The target is the transcription antitermination protein NusB from Pseudoalteromonas translucida.

Target sequence: MKPAARRKARILALQAIYSWQLSGNAIADIEQQMLIENDVTKIDVEYFKDLASGVAVNYKQLDEAVSPHLTRPFDELDMVERAILRLSSYELKFREDVPYKVAINESIELAKMFGAEDSHKFVNGVLDKAVKHLRK

Starting nanobody, numbered sequentially along the chain: DVQLVESGGGLVQAGGSLRLSCAASGFTFSGNDMYWGRQAPGKGREWVSGIAGGNGGKAYASSVKGRFTISRDNAKNTLYLQMNNLKPEDTALYYCARMTTNSDDPPYWGQGTQVTVSS

Here is the predicted structure of the unmutated complex.
């Protein structure tokens, strides 16, 4: 179904964004490599590409939107939390077809899956405050 | 079957060094981003350091930057963490994890190896 295919796209997009943050390689090259290495038959590939590339193009704007709600500088966040906040902020700002509660809930699930023990609470708190700015 | 087996933990004096290893099997190690995390008593899990697949780009938590070095040997399917100038606050269970996933392969965490730094 579309929701499951989009959930898988978010998982891959998080991985791509994480790899981009670490390596500095072009996001398009990372996307291509990941599509070769994964079974894409159950994945919304265009949604994956939009999320990954959209973050790489827009990250400064996305970081600015969440920074007022952080308890520490953005560059001191761990790389997983950083990637999740960037991905979810992109979805909130640029994917009007996704209800904001869905975008936030999906970011919480990513944080539970990949983050530290309390990452999901941190992500939820930041996005809950940032959504008013992002989704206007 | 994905397996991650950490080793190299132990008791060490403050200022000392340890090298952790994470032996990986059941997946294409060289193509996957990897990371180390840790969990201290009374604290939640903390991301420590990550390394990209392929080109080996690296990142570190601010608390360990300059003291810890992540590396990988793709021929041996092994992830490493060199820990220098250890402090009592580095005491934790250290585990490695695979970042890359699909719907059938969620992130996998090793059982961990205990590092204890005495003052």
């Amino acid at each position: 179904m579309k929701p499951a295919a989009r959930r898988k796209a978010r998982i891959l997009a998080l991985q791509a964004i994480y790899s981009w943050q670490l390596s500095g390689n072009a996001i398009a090259d990372i996307e291509q490599q990941m599509l070769i290495e994964n079974d894409v038959t159950k994945i919304d590939v265009e949604y994956f590409k939009d999320l990954a590339s959209g973050v790489a193009v827009n990250y400064k704007q996305l970081d600015e939107a969440v920074s007022p709600h952080l308890t520490r500088p953005f560059d001191e966040l761990d790389m997983v939390e950083r990637a999740i906040l960037r991905l979810s902020s992109y979805e909130l700002k640029f994917r009007e077809d996704v209800p904001y509660k869905v975008a936030i809930n999906e970011s919480i699930e990513l944080a539970k899956m990949f983050g530290a023990e309390d990452s999901h609470k941190f992500v939820n708190g930041v996005l809950d405050k940032a959504v008013k700015h992002l989704r206007k | 079957d994905v397996q991650l087996v950490e080793s190299g933990g132990g008791l060490v004096q403050a200022g000392g060094s340890l090298r952790l290893s994470c032996a990986a099997s059941g997946f294409t190690f060289s193509g996957n981003d990897m990371y180390w995390g840790r969990q201290a008593p009374g604290k939640g899990r903390e991301w420590v350091s990550g390394i990209a697949g392929g080109n080996g780009g690296k990142a570190y938590a601010s608390s360990v930057k300059g003291r810890f070095t992540i590396s990988r040997d793709n021929a041996k399917n092994t992830l490493y963490l060199q820990m220098n100038n250890l402090k009592p606050e580095d005491t934790a269970l250290y585990y490695c994890a695979r970042m890359t996933t699909n719907s059938d392969d969620p992130p996998y965490w090793g059982q961990g190896t205990q590092v204890t730094v005495s003052s």

Every structure and binding outcome here is computed rather than measured.

## Mutant 1: T101L

Problem: T101, in the binder's CDR3, grazes target L12 and N38. In what direction, if any, would T101L move predicted binding?

Solution: Downward. No reliable pose emerges, so the new contacts are unknown. Leucine may be too bulky here, or threonine's hydroxyl may be missed. The starting design remains the parent.

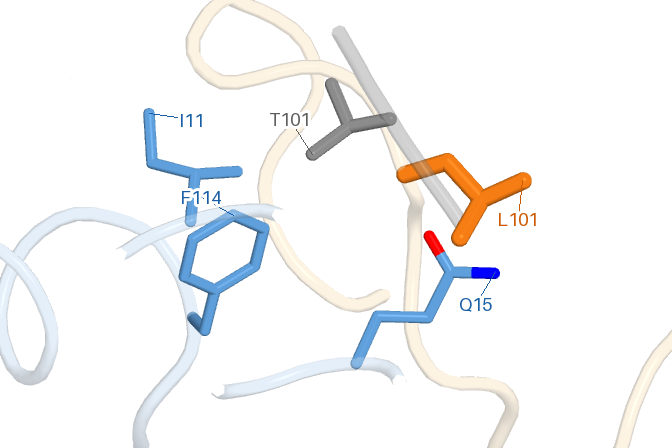
T101L near target I11, Q15 and F114, with the old side chain gray, the new one orange and target residues blue. The close-ups each come from a single predicted structure, whose polar contacts are dashed; the text goes by what most predictions agree on, which may be fewer bonds.

## Mutant 2: T100D

Problem: CDR3's T100 lightly contacts target Q15. How does T100D fare against the parent?

Solution: It is predicted to fare far worse, with no dependable placement on NusB. A charged carboxylate may be costly to bury where neutral threonine fits.

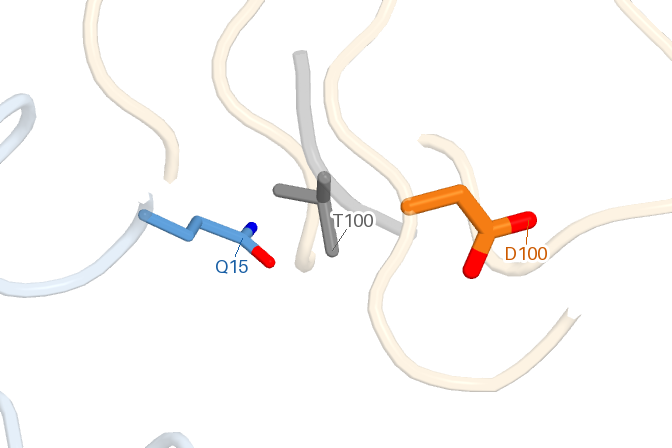
T100D beside target Q15.

## Mutant 3: D33L

Problem: CDR1's D33 rests against target Y18 and S19. Would D33L leave the nanobody binding any differently?

Solution: Yes, more weakly in the prediction, and the pose is uncertain. A small polar group may suit these hydroxyl-bearing neighbors better than leucine does.

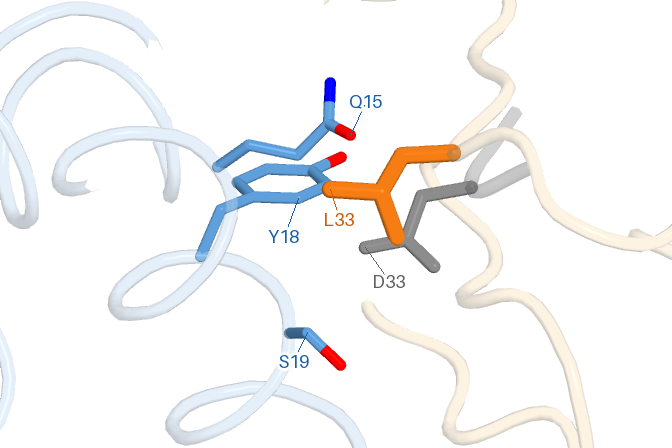
D33L with target Q15, Y18 and S19.

## Mutant 4: P107W

Problem: CDR3's P107 lies against target M113 and F114. How does P107W bind compared with the parent?

Solution: It is predicted to bind about as well, and the parent stays. W107 packs against target F114 but no longer M113, while binder Y35 gains packing with target Y18, and binder P106 with F114. These shifts may cancel out.

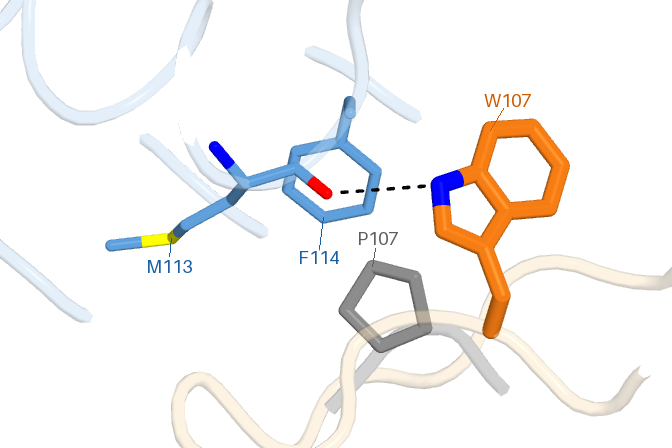
P107W beside target M113 and F114.

## Mutant 5: G31R/T100D

Problem: CDR1's G31 has no lasting target contact, and binder T100 brushes target Q15. Is G31R/T100D an upgrade?

Solution: No, a large predicted downgrade, without a trustworthy pose. T100D is very damaging alone and could account for the loss, leaving arginine's effect unknown.

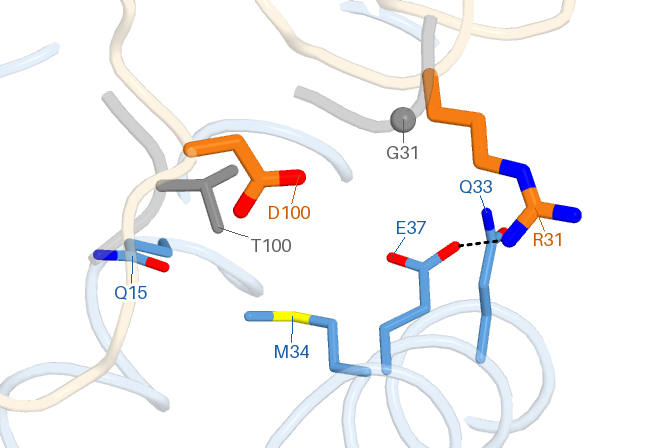
G31R/T100D with target Q15, M34 and E37.

## Mutant 6: G31N

Problem: Binder G31 has no steady partner on NusB. Which way, if any, would G31N move binding?

Solution: Predicted binding stays about level, and the parent is kept. N31 only skims target Q33, probably too peripheral a contact to matter.

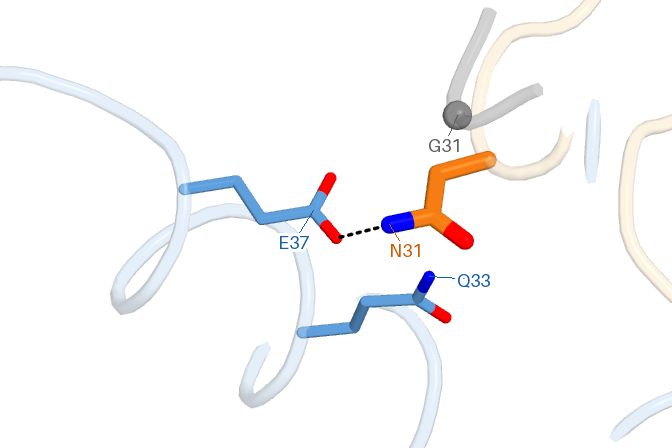
G31N near target Q33 and E37.

## Mutant 7: N55S/A59R

Problem: In CDR2, N55 makes no consistent target contact, while A59 leans on target M79. How does N55S/A59R fare against the parent?

Solution: It fares worse in the prediction, with no clear binding pose. Long, charged arginine may fit poorly against methionine, but neither mutation is tested alone.

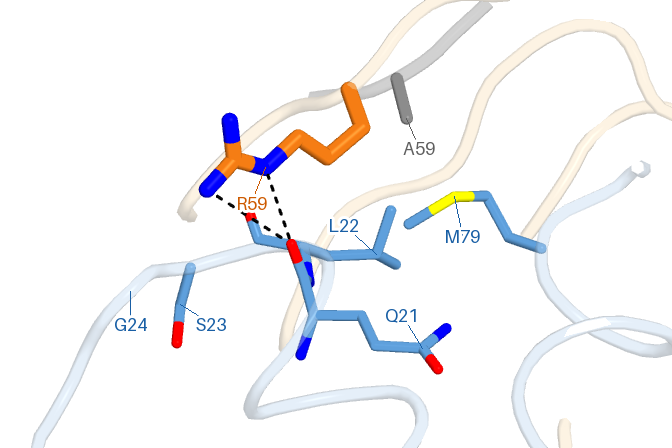
A59R with target L22, S23 and M79.

## Mutant 8: D33Y/P107F

Problem: Binder D33 meets target Y18 and S19, and binder P107 meets target M113 and F114. Would D33Y/P107F change binding?

Solution: Yes, modelled binding weakens, and the pose is unreliable. Since position 107 tolerates tryptophan and leucine at 33 hurts, losing aspartate is the likelier cause, though this pair cannot prove it.

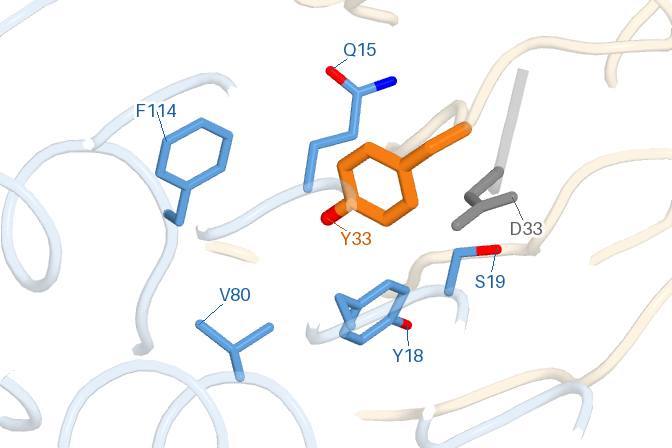
D33Y among target Y18, S19, V80 and F114.

## Mutant 9: G54S/N102S

Problem: CDR2's G54 lacks a steady target contact, and CDR3's N102 just reaches target N38. How does G54S/N102S bind compared with the parent?

Solution: It is predicted to bind more tightly and becomes the parent. S54 hydrogen-bonds to target N25, and the S102 backbone to target Q15. Binder N55 now packs against target S23 and hydrogen-bonds to its backbone. One serine adds a hydroxyl and the other may let CDR3 settle closer, but their shares cannot be separated.

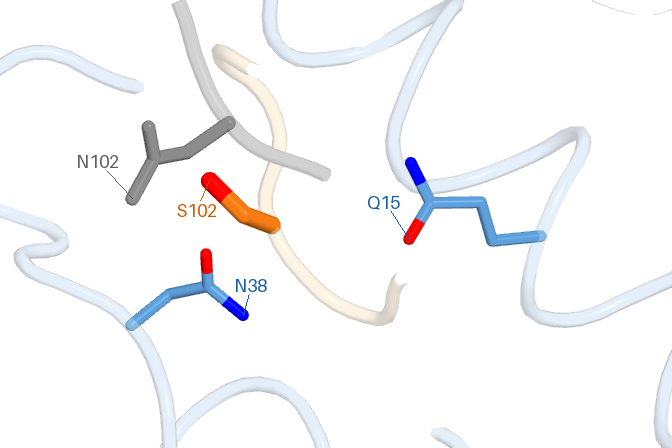
N102S with target Q15 and N38.

## Mutant 10: G50Y/T101Q

Problem: CDR2's G50 grazes target L22. Binder T101 now hydrogen-bonds to target E37 and, through its own backbone, to target N38. Is G50Y/T101Q an upgrade?

Solution: No, a steep predicted downgrade, with no convincing pose. Tyrosine may crowd the interface, and glutamine may be too long to reproduce threonine's bond. Either or both could be responsible.

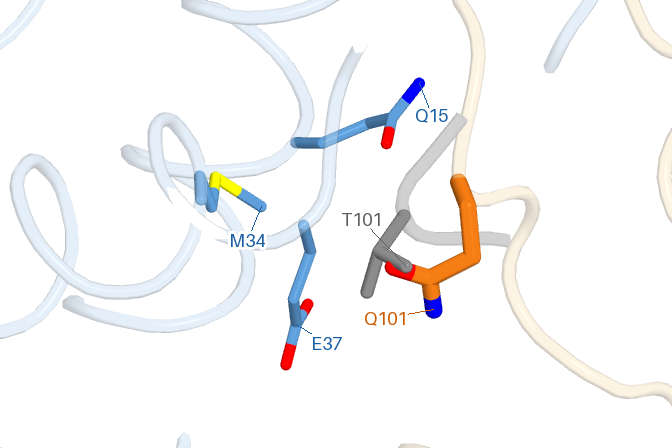
T101Q, laid onto the parent's pose, with target Q15, M34 and E37.

## Mutant 11: G57S

Problem: CDR2's G57 brushes target L22. In what direction, if any, would G57S move predicted binding?

Solution: Upward, and this becomes the parent. S57 lightly touches target L22 and S23. A small polar side chain may fill out the interface edge, though so faint a contact hardly explains the gain.

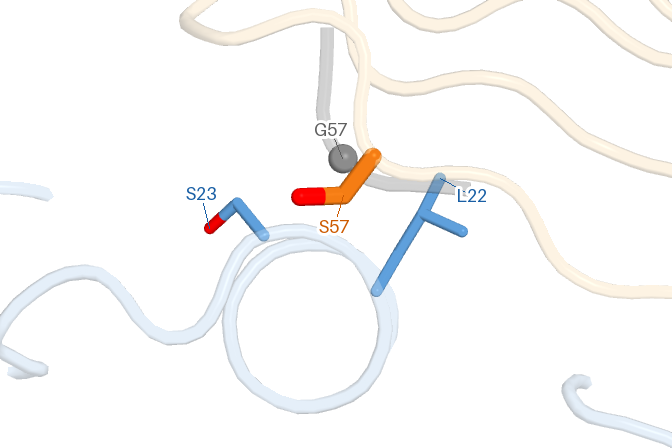
G57S beside target L22 and S23.

## Mutant 12: P106G

Problem: CDR3's P106 makes glancing contact with target M113. How does P106G fare against the parent?

Solution: It is predicted to fare better and is carried forward. G106 skims target M113 and F114, and the backbone of binder D105 gains a hydrogen bond to target Q15. Removing proline's ring may free the loop to make that bond.

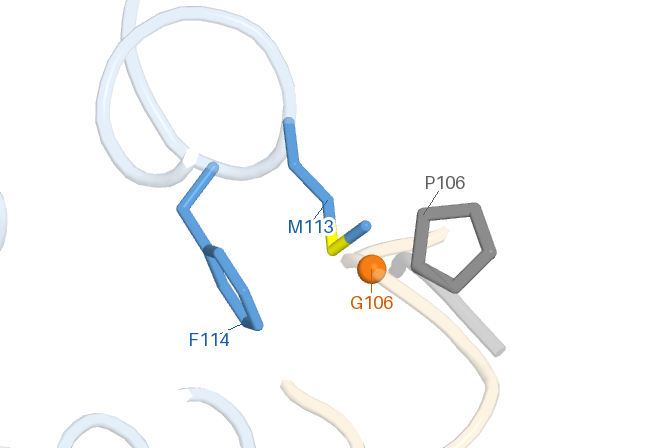
P106G near target M113 and F114.

## Mutant 13: P107S

Problem: In this parent, binder P107 rests on target F114. Would P107S leave the nanobody binding any differently?

Solution: Yes, it is expected to bind more weakly. S107 only grazes target M113 and F114, and binder T101 loses its packing with target M34. Serine probably lacks the nonpolar surface that proline or tryptophan offers the phenyl ring.

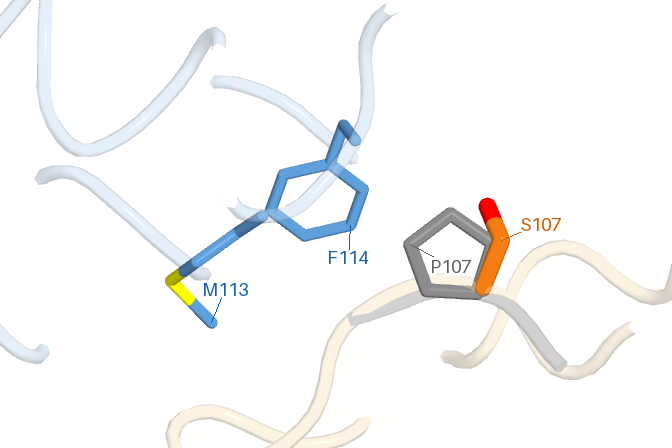
P107S with target M113 and F114.

## Mutant 14: G50Q

Problem: Binder G50 is in faint contact with target L22. How does G50Q bind compared with the parent?

Solution: It is predicted to bind far more weakly and cannot be placed with confidence. Glycine's lack of a side chain may be what lets NusB approach closely.

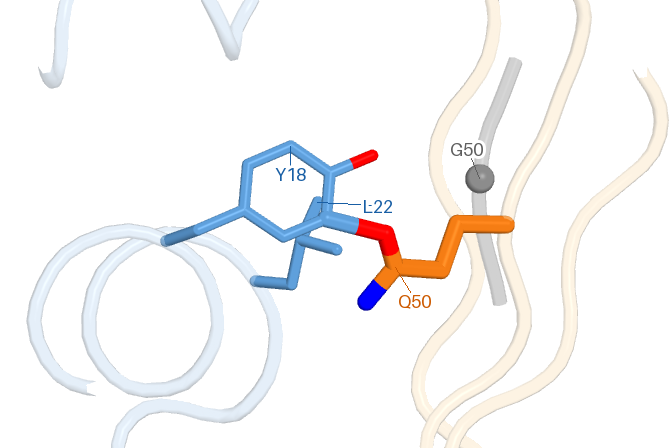
G50Q near target Y18 and L22.

## Mutant 15: S54N/N55Y

Problem: Binder S54 and N55 both hydrogen-bond to target N25, and N55 also bonds to the backbone of target S23. Is S54N/N55Y an upgrade?

Solution: No, a large computed downgrade. N54 has no stable contact, and Y55 merely packs against N25. Farther away, binder T100 loses its hydrogen bonds to target Q15, and binder T101 its packing with target M34. Disrupting CDR2's polar fit may unsettle CDR3 too, though neither mutation can be singled out.

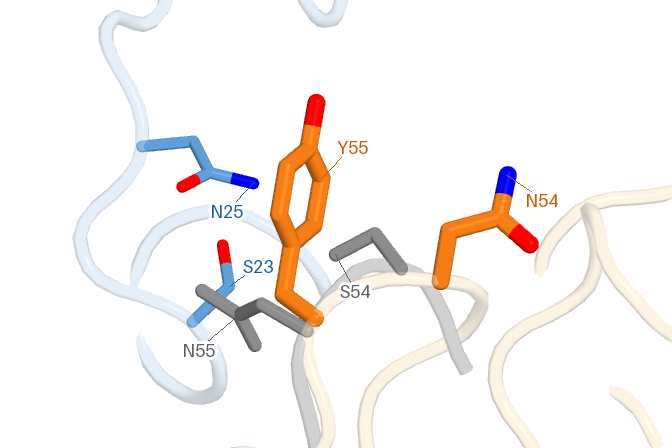
S54N/N55Y with target S23 and N25.

## Mutant 16: S103R/P107A

Problem: CDR3's S103 nestles against target K8 and I43, and its backbone hydrogen-bonds to target N38. Binder P107 sits on target F114. Which way, if any, would S103R/P107A move predicted binding?

Solution: Sharply downward. R103 finds no steady partner, while A107 still packs against F114 and adds a backbone-to-backbone hydrogen bond with target M113. Binder D33 gains a hydrogen bond to target S19, and the binder's T101 backbone one to target Q15. However, binder T100 loses a bond to Q15, and T101 loses its hold on target M34 and E37. Arginine's bulk and positive charge near K8 plausibly displace the loop, although alanine may contribute.

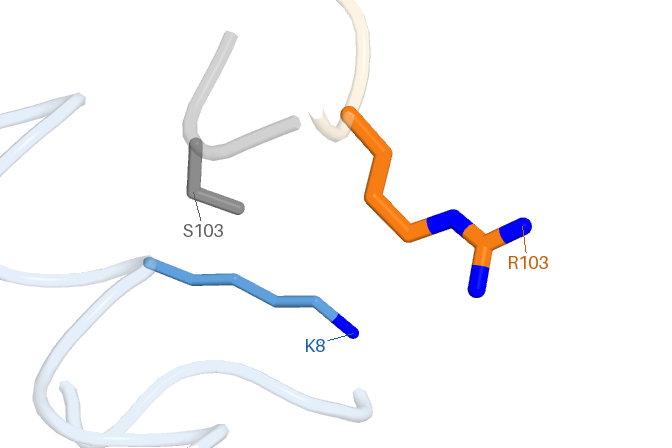
S103R near target K8, with the parent laid onto the new pose.

## Mutant 17: G50H

Problem: Binder G50 only just reaches target L22. How does G50H fare against the parent?

Solution: It is predicted to fare far worse. H50 packs against target Y18 and L22, but binder N55 loses its hydrogen bond to target N25, binder T100 a bond to target Q15, and binder T101 its packing with target M34. Added bulk probably wedges the partners apart, which also fits the glutamine and tyrosine mutants.

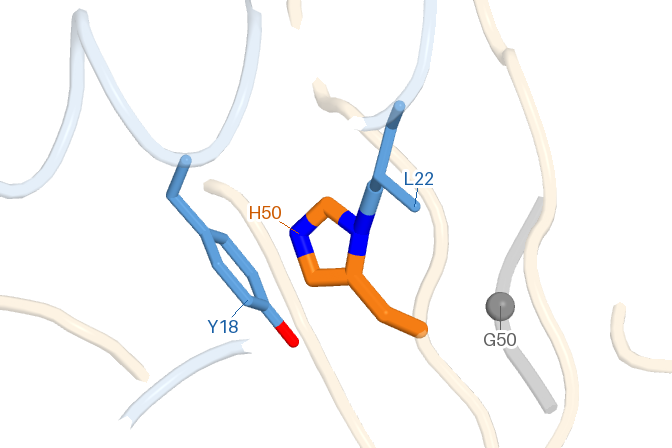
G50H beside target Y18 and L22.

## What the predictions favor

The best design carries G54S/G57S/N102S/P106G and is predicted to bind far better than the start.

Its sequence: DVQLVESGGGLVQAGGSLRLSCAASGFTFSGNDMYWGRQAPGKGREWVSGIAGSNGSKAYASSVKGRFTISRDNAKNTLYLQMNNLKPEDTALYYCARMTTSSDDGPYWGQGTQVTVSS

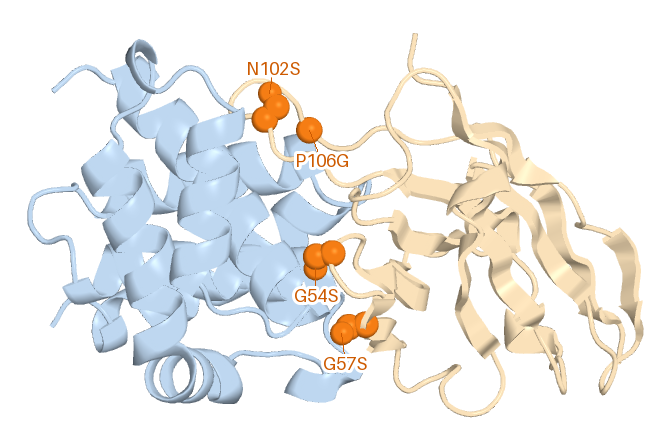
The final complex, with the target pale blue, the binder pale orange and side chains that differ from the start as orange spheres.

The predictions favor nonpolar packing alongside closely fitted polar loops. Binder M99 lies against target Y18 and F114, and framework W47 contacts target Y18, D78 and M79, though neither position is varied. Binder position 107 appears to need a nonpolar surface for F114.

In CDR3, short, neutral, polar residues are favored at 100 to 103. Target Q15 hydrogen-bonds with binder T100 and the backbones of S102 and D105, perhaps helped by glycine at 106. Binder T101 engages target M34, E37 and N38, while binder S103 sits against target K8, which forms a salt bridge with binder D104. In CDR2, the favored set is S54, N55 and S57, small polar side chains facing target S23 and N25.

The predictions argue against bulk at binder position 50, large hydrophobic residues at 33, aspartate at 100, longer side chains at 101 and serine at 107. Arginine at 59 or 103 is suspect, but only from paired mutations. Above all, they disfavor gaining a local contact at the expense of the loops' hydrogen bonds.